# Side-chain changes in a minibinder against D,D-heptose 1,7-bisphosphate phosphatase

A loop phenylalanine is the lone aromatic residue of the site considered here on bacterial D,D-heptose 1,7-bisphosphate phosphatase, much of which is an alanine-rich helical surface. The binder has 77 residues and faces it with two helices. All structures and mutational effects are computed, not measured.

Target sequence: MTRAVFLDRDGVLNRAIIHNGKPHPPANLDEFEIPADVPGALMTLRDAGFLLIGATNQPDVARGTQTRAMVEAINAAICAALPLDEIRVCYHDDADNCECRKPKPGLILQAARTHAIDLAASFMIGDRWKDVEAGRRAGCATILIQANHTEPIPSEPDYRAQSLAQAANWIITRTRG

Starting binder: DKLKKRFERKFREIKRIIEKMKESKDPEVKEFLSKYFLKEYKKLEKIAEEMKDKEFAERMLKELAKGFAKYLKEANQ

A model of the two together, with the target as the first chain:
Amino acid sequence: MTRAVFLDRDGVLNRAIIHNGKPHPPANLDEFEIPADVPGALMTLRDAGFLLIGATNQPDVARGTQTRAMVEAINAAICAALPLDEIRVCYHDDADNCECRKPKPGLILQAARTHAIDLAASFMIGDRWKDVEAGRRAGCATILIQANHTEPIPSEPDYRAQSLAQAANWIITRTRG
Amino acid sequence: DKLKKRFERKFREIKRIIEKMKESKDPEVKEFLSKYFLKEYKKLEKIAEEMKDKEFAERMLKELAKGFAKYLKEANQ
């Protein structure tokens, strides 16, 4: 059985845009940036044998405020820059009542079926409460990255990290020996 | 050499952008990735300015520029 690290996209893999105190995805190339410490952190996890899978909600597509093409373009740029195995996307909004929109675990569970992932030995990293809850529901260990925004978190993550590099280091230390 | 390793990693990332452009059928995705290529290429040029082996850096930059130019010619056919 394979182990994985699931990662939110915006605020974890690429910089989130803070608008009215809330995080948003980049709307275009001018807003798109991969933080300098992200590639190294992911290589550390890759070298330790983890699959690296993005898991992102992109409800602006359902809302008509972002195009699917732009989401896919940003995902392609991320996959070119970072050693990810894939990025899984939920394009739905709450009204769609889907199974994939975080905090539901559907993106994680679908990936686990596809890749024969041992979720109990796997991790979910995010910067939002929905990420922590999706990981918890899927049976992953959960890591919350410190963010420039604040929101209530219904359940405590297994670890709070100040950066993706710190999260990666915690994962490596926890899984050794 | 840390700087050469950074250069080589960025080079591979930029080379993969060309592959992502070839994979997509969507003109908007292709346009985004073309602009992203140019943005990242400029970052690689800055790393190259700091490198000891100037000839190596210049050859690699020319390889990427050639690959991009070839992509653009084929995309217009």
């Amino acid at each position: 059985m394979t182990r994985a690290v699931f990662l939110d996209r915006d605020g974890v893999l690429n910089r989130a845009i803070i608008h009215n105190g809330k995080p948003h995805p980049p709307a275009n190339l001018d807003e798109f940036e991969i933080p300098a410490d992200v590639p190294g952190a992911l290589m550390t996890l890759r070298d330790a044998g983890f699959l690296l899978i993005g898991a992102t909600n992109q409800p602006d597509v359902a809302r008509g405020t972002q195009t699917r093409a732009m989401v896919e373009a940003i995902n392609a740029a991320i996959c070119a820059a970072l050693p990810l195995d894939e990025i899984r996307v939920c394009y739905h909004d709450d009204a769609d009542n889907c199974e994939c929109r975080k905090p539901k675990p559907g993106l994680i569970l679908q990936a686990a079926r596809t890749h024969a992932i041992d979720l109990a030995a796997s991790f979910m990293i995010g910067d939002r409460w929905k990420d922590v809850e999706a990981g918890r529901r899927a049976g992953c260990a959960t890591i919350l990255i410190q963010a420039n925004h604040t929101e209530p978190i219904p359940s405590e993550p297994d670890y709070r990290a100040q950066s993706l590099a710190q999260a990666a280091n915690w994962i490596i230390t926890r899984t050794r020996g | 050499d840390k700087l050469k390793k950074r250069f080589e990693r960025k080079f591979r990332e930029i080379k993969r952008i060309i592959e992502k452009m070839k994979e997509s059928k969507d003109p908007e995705v292709k346009e985004f990735l073309s602009k992203y290529f140019l943005k990242e290429y400029k970052k690689l040029e800055k790393i190259a300015e700091e490198m000891k082996d100037k000839e190596f850096a210049e050859r690699m930059l020319k390889e990427l520029a050639k690959g991009f130019a070839k992509y653009l010619k084929e995309a217009n056919q």

Each step makes one mutation in the binder and compares it with the reference, the best design up to that point.

## Step 1: Leu33Val

Leu33Val is predicted to impair binding severely. Leu33, on the binder's second helix, rests against target Ala76 and Ala77, whereas the variant cannot be reliably placed. Valine is shorter and less suited to helices, and probably fails to reach these small side chains.

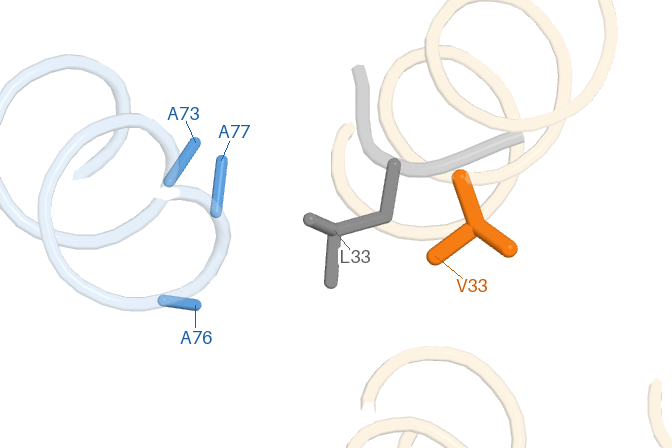
Leu33Val overlaid on the earlier pose near target Ala73, Ala76 and Ala77, with the old side chain gray, the new orange and target residues blue. Throughout, dashed lines are the polar contacts of just the one model drawn; the description keeps to bonds found in a majority of the models.

## Step 2: Arg9Phe

The Arg9Phe variant shows essentially unchanged predicted binding. Arg9, on the first helix, has no lasting target contact. Phenylalanine reaches target Pro39 and Met43, but this hydrophobic contact brings no evident gain, and arginine stays.

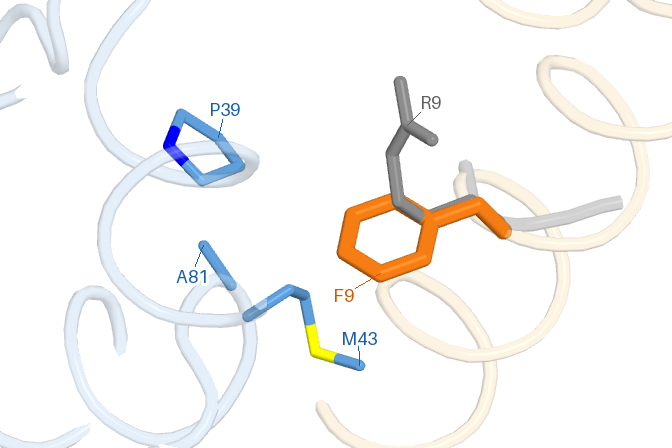
Arg9Phe with target Pro39, Met43 and Ala81.

## Step 3: Phe32Lys

The computed affinity of Phe32Lys falls far behind the reference. The binder's Phe32, on the second helix, lies against target Leu29, Met70, Ala73 and Ile74. With lysine no convincing complex emerges, presumably because this nonpolar patch cannot compensate a buried charge.

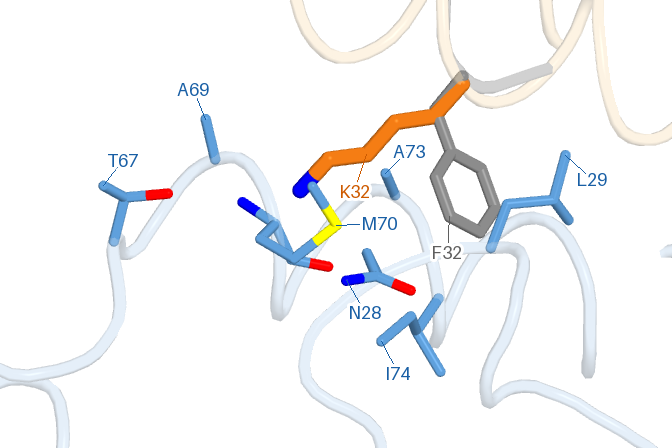
Phe32Lys overlaid on the earlier pose, with target Leu29, Met70, Ala73, Ile74 and their neighbours.

## Step 4: Leu33Gly

Modelled binding after Leu33Gly deteriorates sharply. Glycine removes the side chain that covers target Ala76 and Ala77, and the binder's placement becomes uncertain. As with valine, lost packing and a less stable helix are both plausible causes.

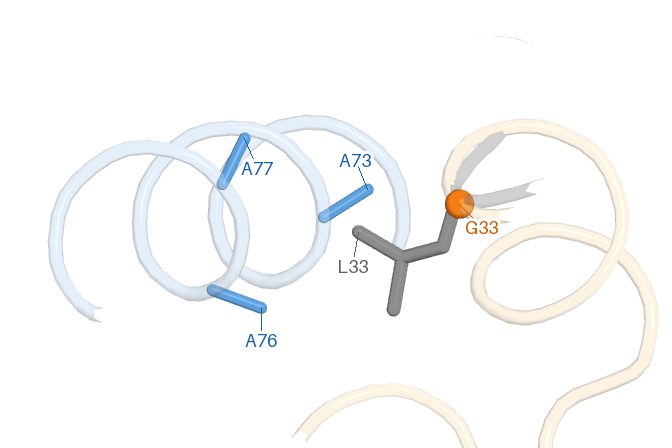
Leu33Gly with target Ala73, Ala76 and Ala77.

## Step 5: Glu13Met

Glu13Met is predicted to improve binding and becomes the reference. Both side chains extend from the first helix to target Ala81, but uncharged methionine is probably a better partner for a methyl group. Elsewhere, binder Val29 gains contact with target Glu72, while binder Lys39 loses its hydrogen bond to the backbone of target Phe32.

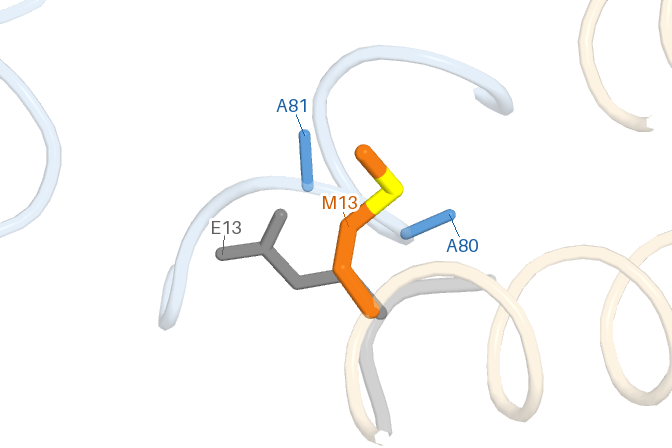
Glu13Met with target Ala80 and Ala81.

## Step 6: Met13Trp

The Met13Trp variant shows poorer predicted binding, so methionine is retained. Tryptophan keeps target Ala81 and adds Ile34, and binder Lys39 recovers its hydrogen bond. These gains do not explain the decline; the rigid ring may fit less comfortably than a flexible chain.

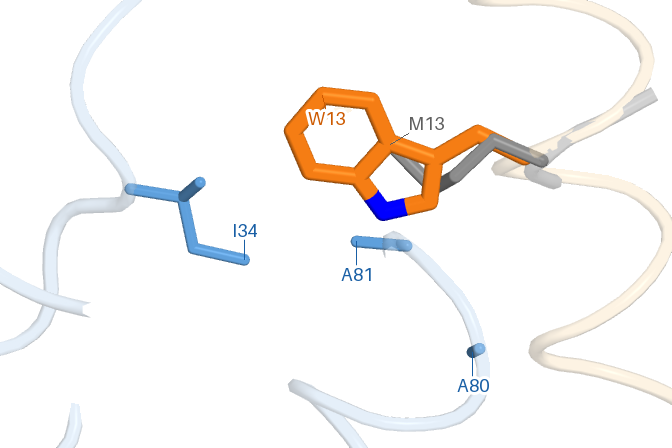
Met13Trp with target Ile34, Ala80 and Ala81.

## Step 7: Arg16Asn

The expected affinity of Arg16Asn comes out about even, and the reference stands. From the first helix, either residue touches target Ala80 and hydrogen-bonds to its backbone, suggesting that arginine's length and charge are dispensable.

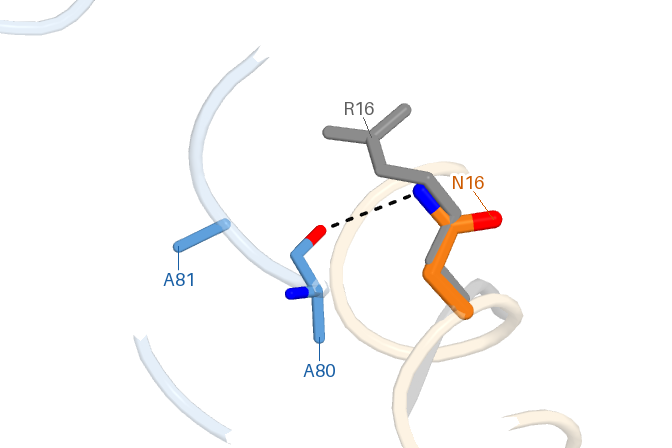
Arg16Asn with target Ala80 and Ala81.

## Step 8: Glu28Lys

Predicted binding after Glu28Lys deteriorates, and glutamate is kept. Both residues meet target Ala69 from the start of the second helix, so the contacts offer no explanation. A positive charge may be less favourable at a helix's amino end.

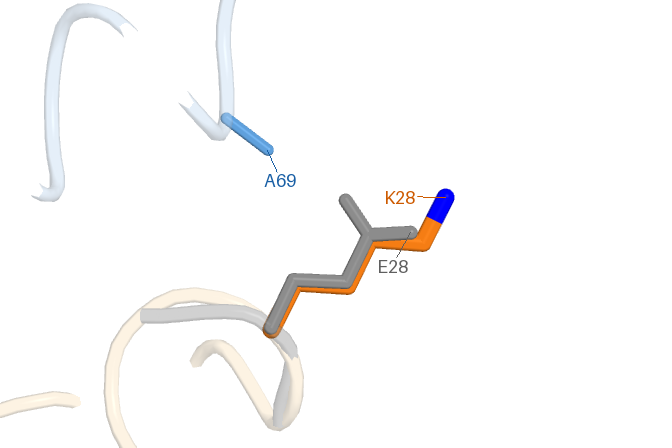
Glu28Lys with target Ala69.

## Step 9: Ile14Leu

Ile14Leu leaves modelled binding essentially unaltered and is not adopted. Neither isomer steadily engages the target from this first-helix position, and the exchange preserves size and hydrophobicity.

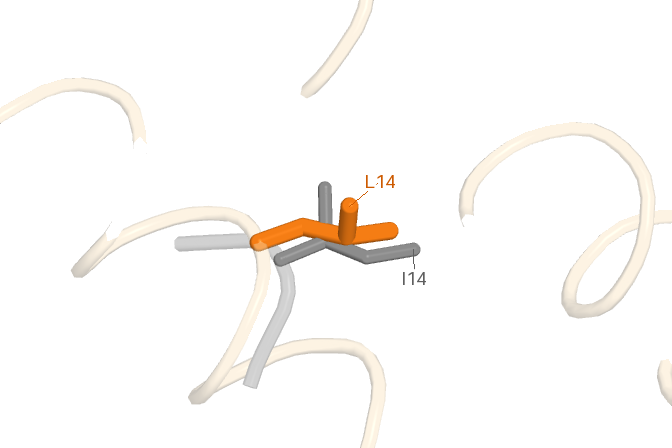
Ile14Leu, with no target residue near enough to draw.

## Step 10: Ile17Met

The Ile17Met variant shows much poorer predicted binding. Isoleucine and methionine alike only graze target Ala80 from the first helix, which leaves the loss unexplained. Isoleucine's branched shape may help position the binder's helices, and it remains in place.

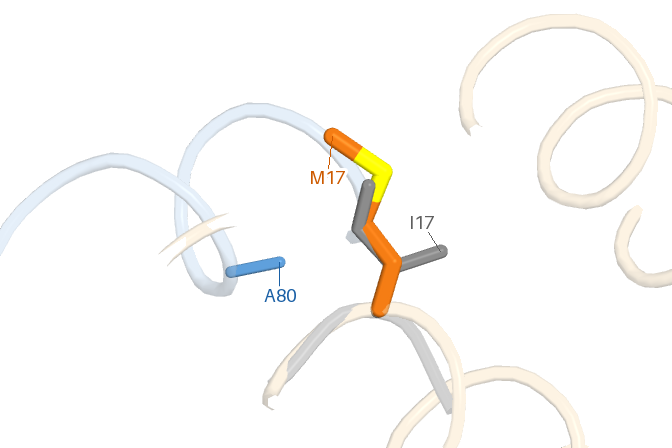
Ile17Met with target Ala80.

## Step 11: Asp26Ser

The computed affinity of Asp26Ser is roughly level with the reference, which is retained. Asp26, in the loop between the binder's helices, sits near the similarly charged target Glu72. Serine removes that pairing and forms no stable contact, so the repulsion appears to cost little.

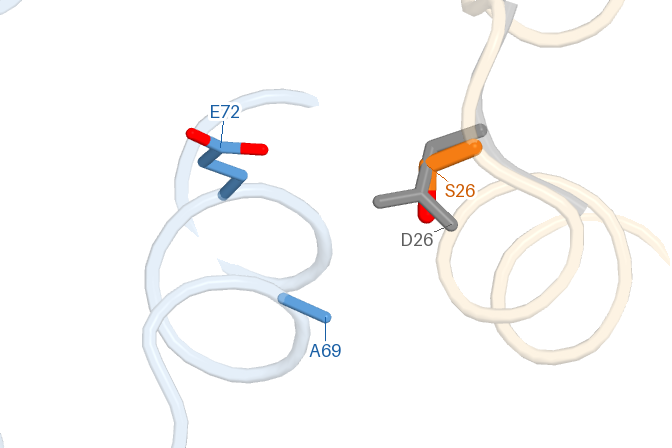
Asp26Ser with target Ala69 and Glu72.

## Step 12: Phe32Leu

Predicted binding after Phe32Leu improves, making this variant the reference. Leucine keeps target Met70 and Ala73, gives up Leu29 and Ile74, and gains Ala69. Binder Met13, Ile17 and Lys20 now settle against target Ala80, Ala77 and Ala76, respectively, although binder Leu33 loses Ala77. A smaller side chain that, unlike lysine, remains nonpolar may let the first helix sit closer.

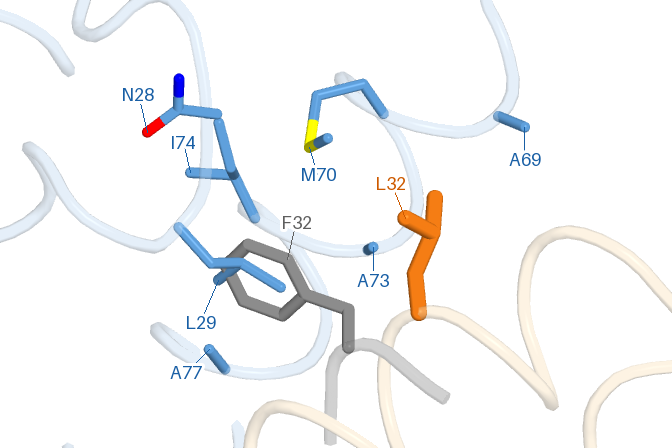
Phe32Leu with target Leu29, Ala69, Met70, Ala73, Ile74 and their neighbours.

## Step 13: Tyr36Arg

Tyr36Arg is predicted to impair binding drastically and is discarded. Tyr36, on the second helix, nestles against target Leu29, Phe32 and Ala77; with arginine, no dependable arrangement is found. This hydrophobic cluster probably suits an aromatic ring much better than a flexible, charged chain.

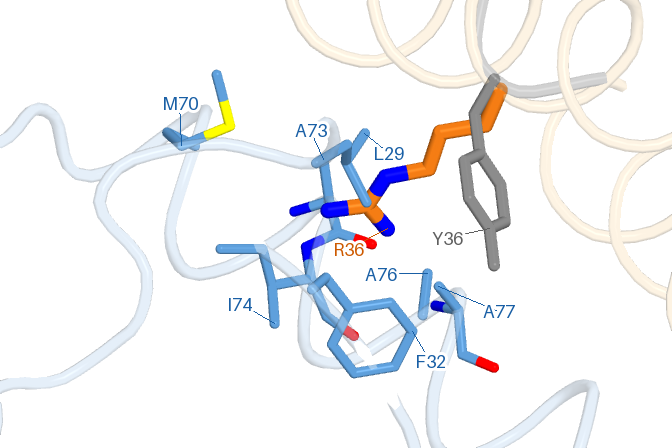
Tyr36Arg overlaid on the earlier pose, with target Leu29, Phe32, Ala77 and their neighbours.

## Step 14: Glu8Asp

The Glu8Asp variant shows little change in predicted binding and is set aside. The mutation shortens a first-helix side chain while keeping its charge, and neither form has a persistent target partner.

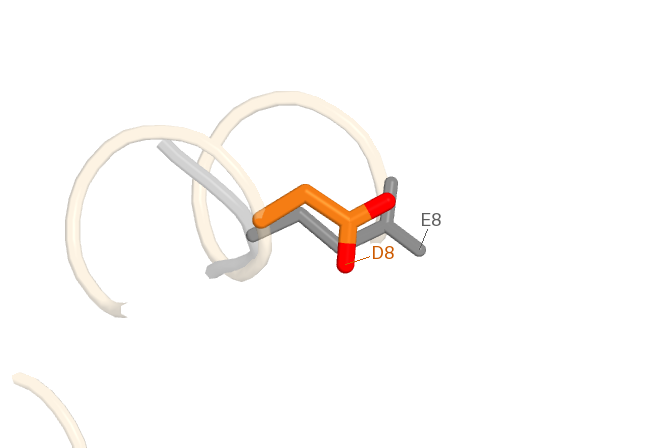
Glu8Asp, with no target residue within drawing range.

## Step 15: Glu49Lys

The modelled affinity of Glu49Lys comes out about even, leaving the reference unchanged. Neither residue holds a target contact from this second-helix position, which probably explains why charge reversal is tolerated.

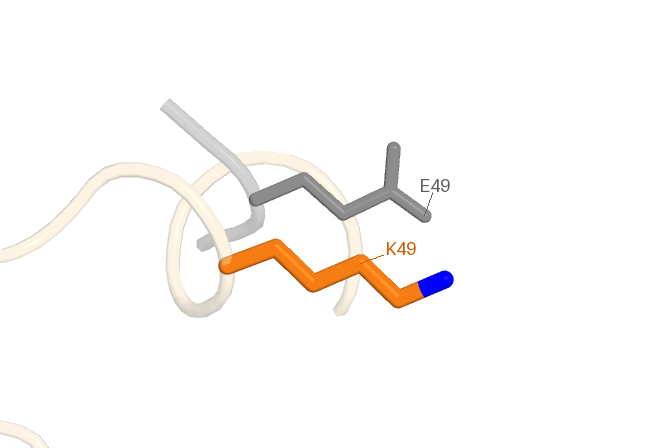
Glu49Lys, with no target residue close enough to show.

## Step 16: Arg9Phe

Expected binding after Arg9Phe, now alongside Met13 and Leu32, remains comparable. Where arginine has no steady partner, the ring touches target Pro39 and Ala81. Extra contact here again appears to add little, and it is not carried forward.

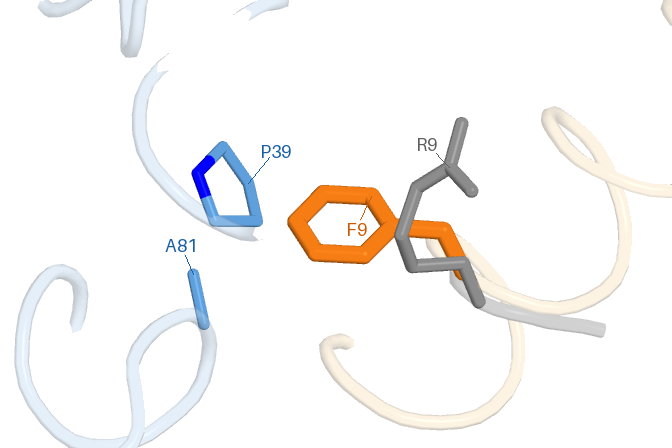
Arg9Phe with target Pro39 and Ala81.

## Step 17: Glu28Asp

Glu28Asp leaves predicted binding about the same, and the reference stands. The shorter aspartate only brushes target Ala69, against which glutamate rests. Taken with the lysine result, this suggests that charge matters more here than reach.

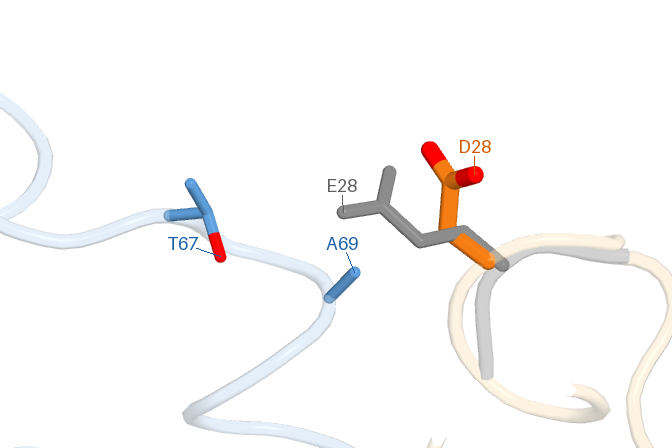
Glu28Asp with target Thr67 and Ala69.

## The resulting design

The best design carries Glu13Met and Phe32Leu. Its interface is modelled with confidence, and its predicted binding is far better than that of the starting binder.

Final binder: DKLKKRFERKFRMIKRIIEKMKESKDPEVKELLSKYFLKEYKKLEKIAEEMKDKEFAERMLKELAKGFAKYLKEANQ

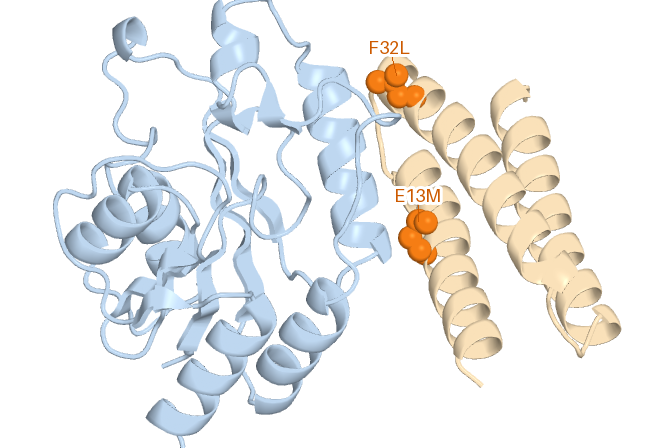
The final complex, with the target pale blue, the binder pale orange and the side chains that differ from the start as orange spheres.

## What the target asks of a binder

The predictions favour a nonpolar face fitted closely to the target's alanines. On the binder's second helix, this means leucine at 32 against target Ala69, Met70 and Ala73, leucine at 33 over Ala73 and Ala76, and tyrosine at 36 against Leu29, Phe32 and Ala77. On the first helix, they favour methionine at 13 and isoleucine at 17, together covering target Ala77, Ala80 and Ala81.

Around this core, binder position 16 accepts either arginine or asparagine as a hydrogen-bond partner for the backbone of target Ala80, and position 28 does better acidic than with lysine. Binder Lys20 and Val29 add packing, and Lys39 forms a salt bridge with target Asp30, though none of these positions is tested.

The predictions argue most strongly against a positive charge at binder positions 32 or 36, a smaller residue at 33, and methionine at 17. Bulk is no benefit in itself: methionine outperforms tryptophan at 13, and leucine outperforms phenylalanine at 32.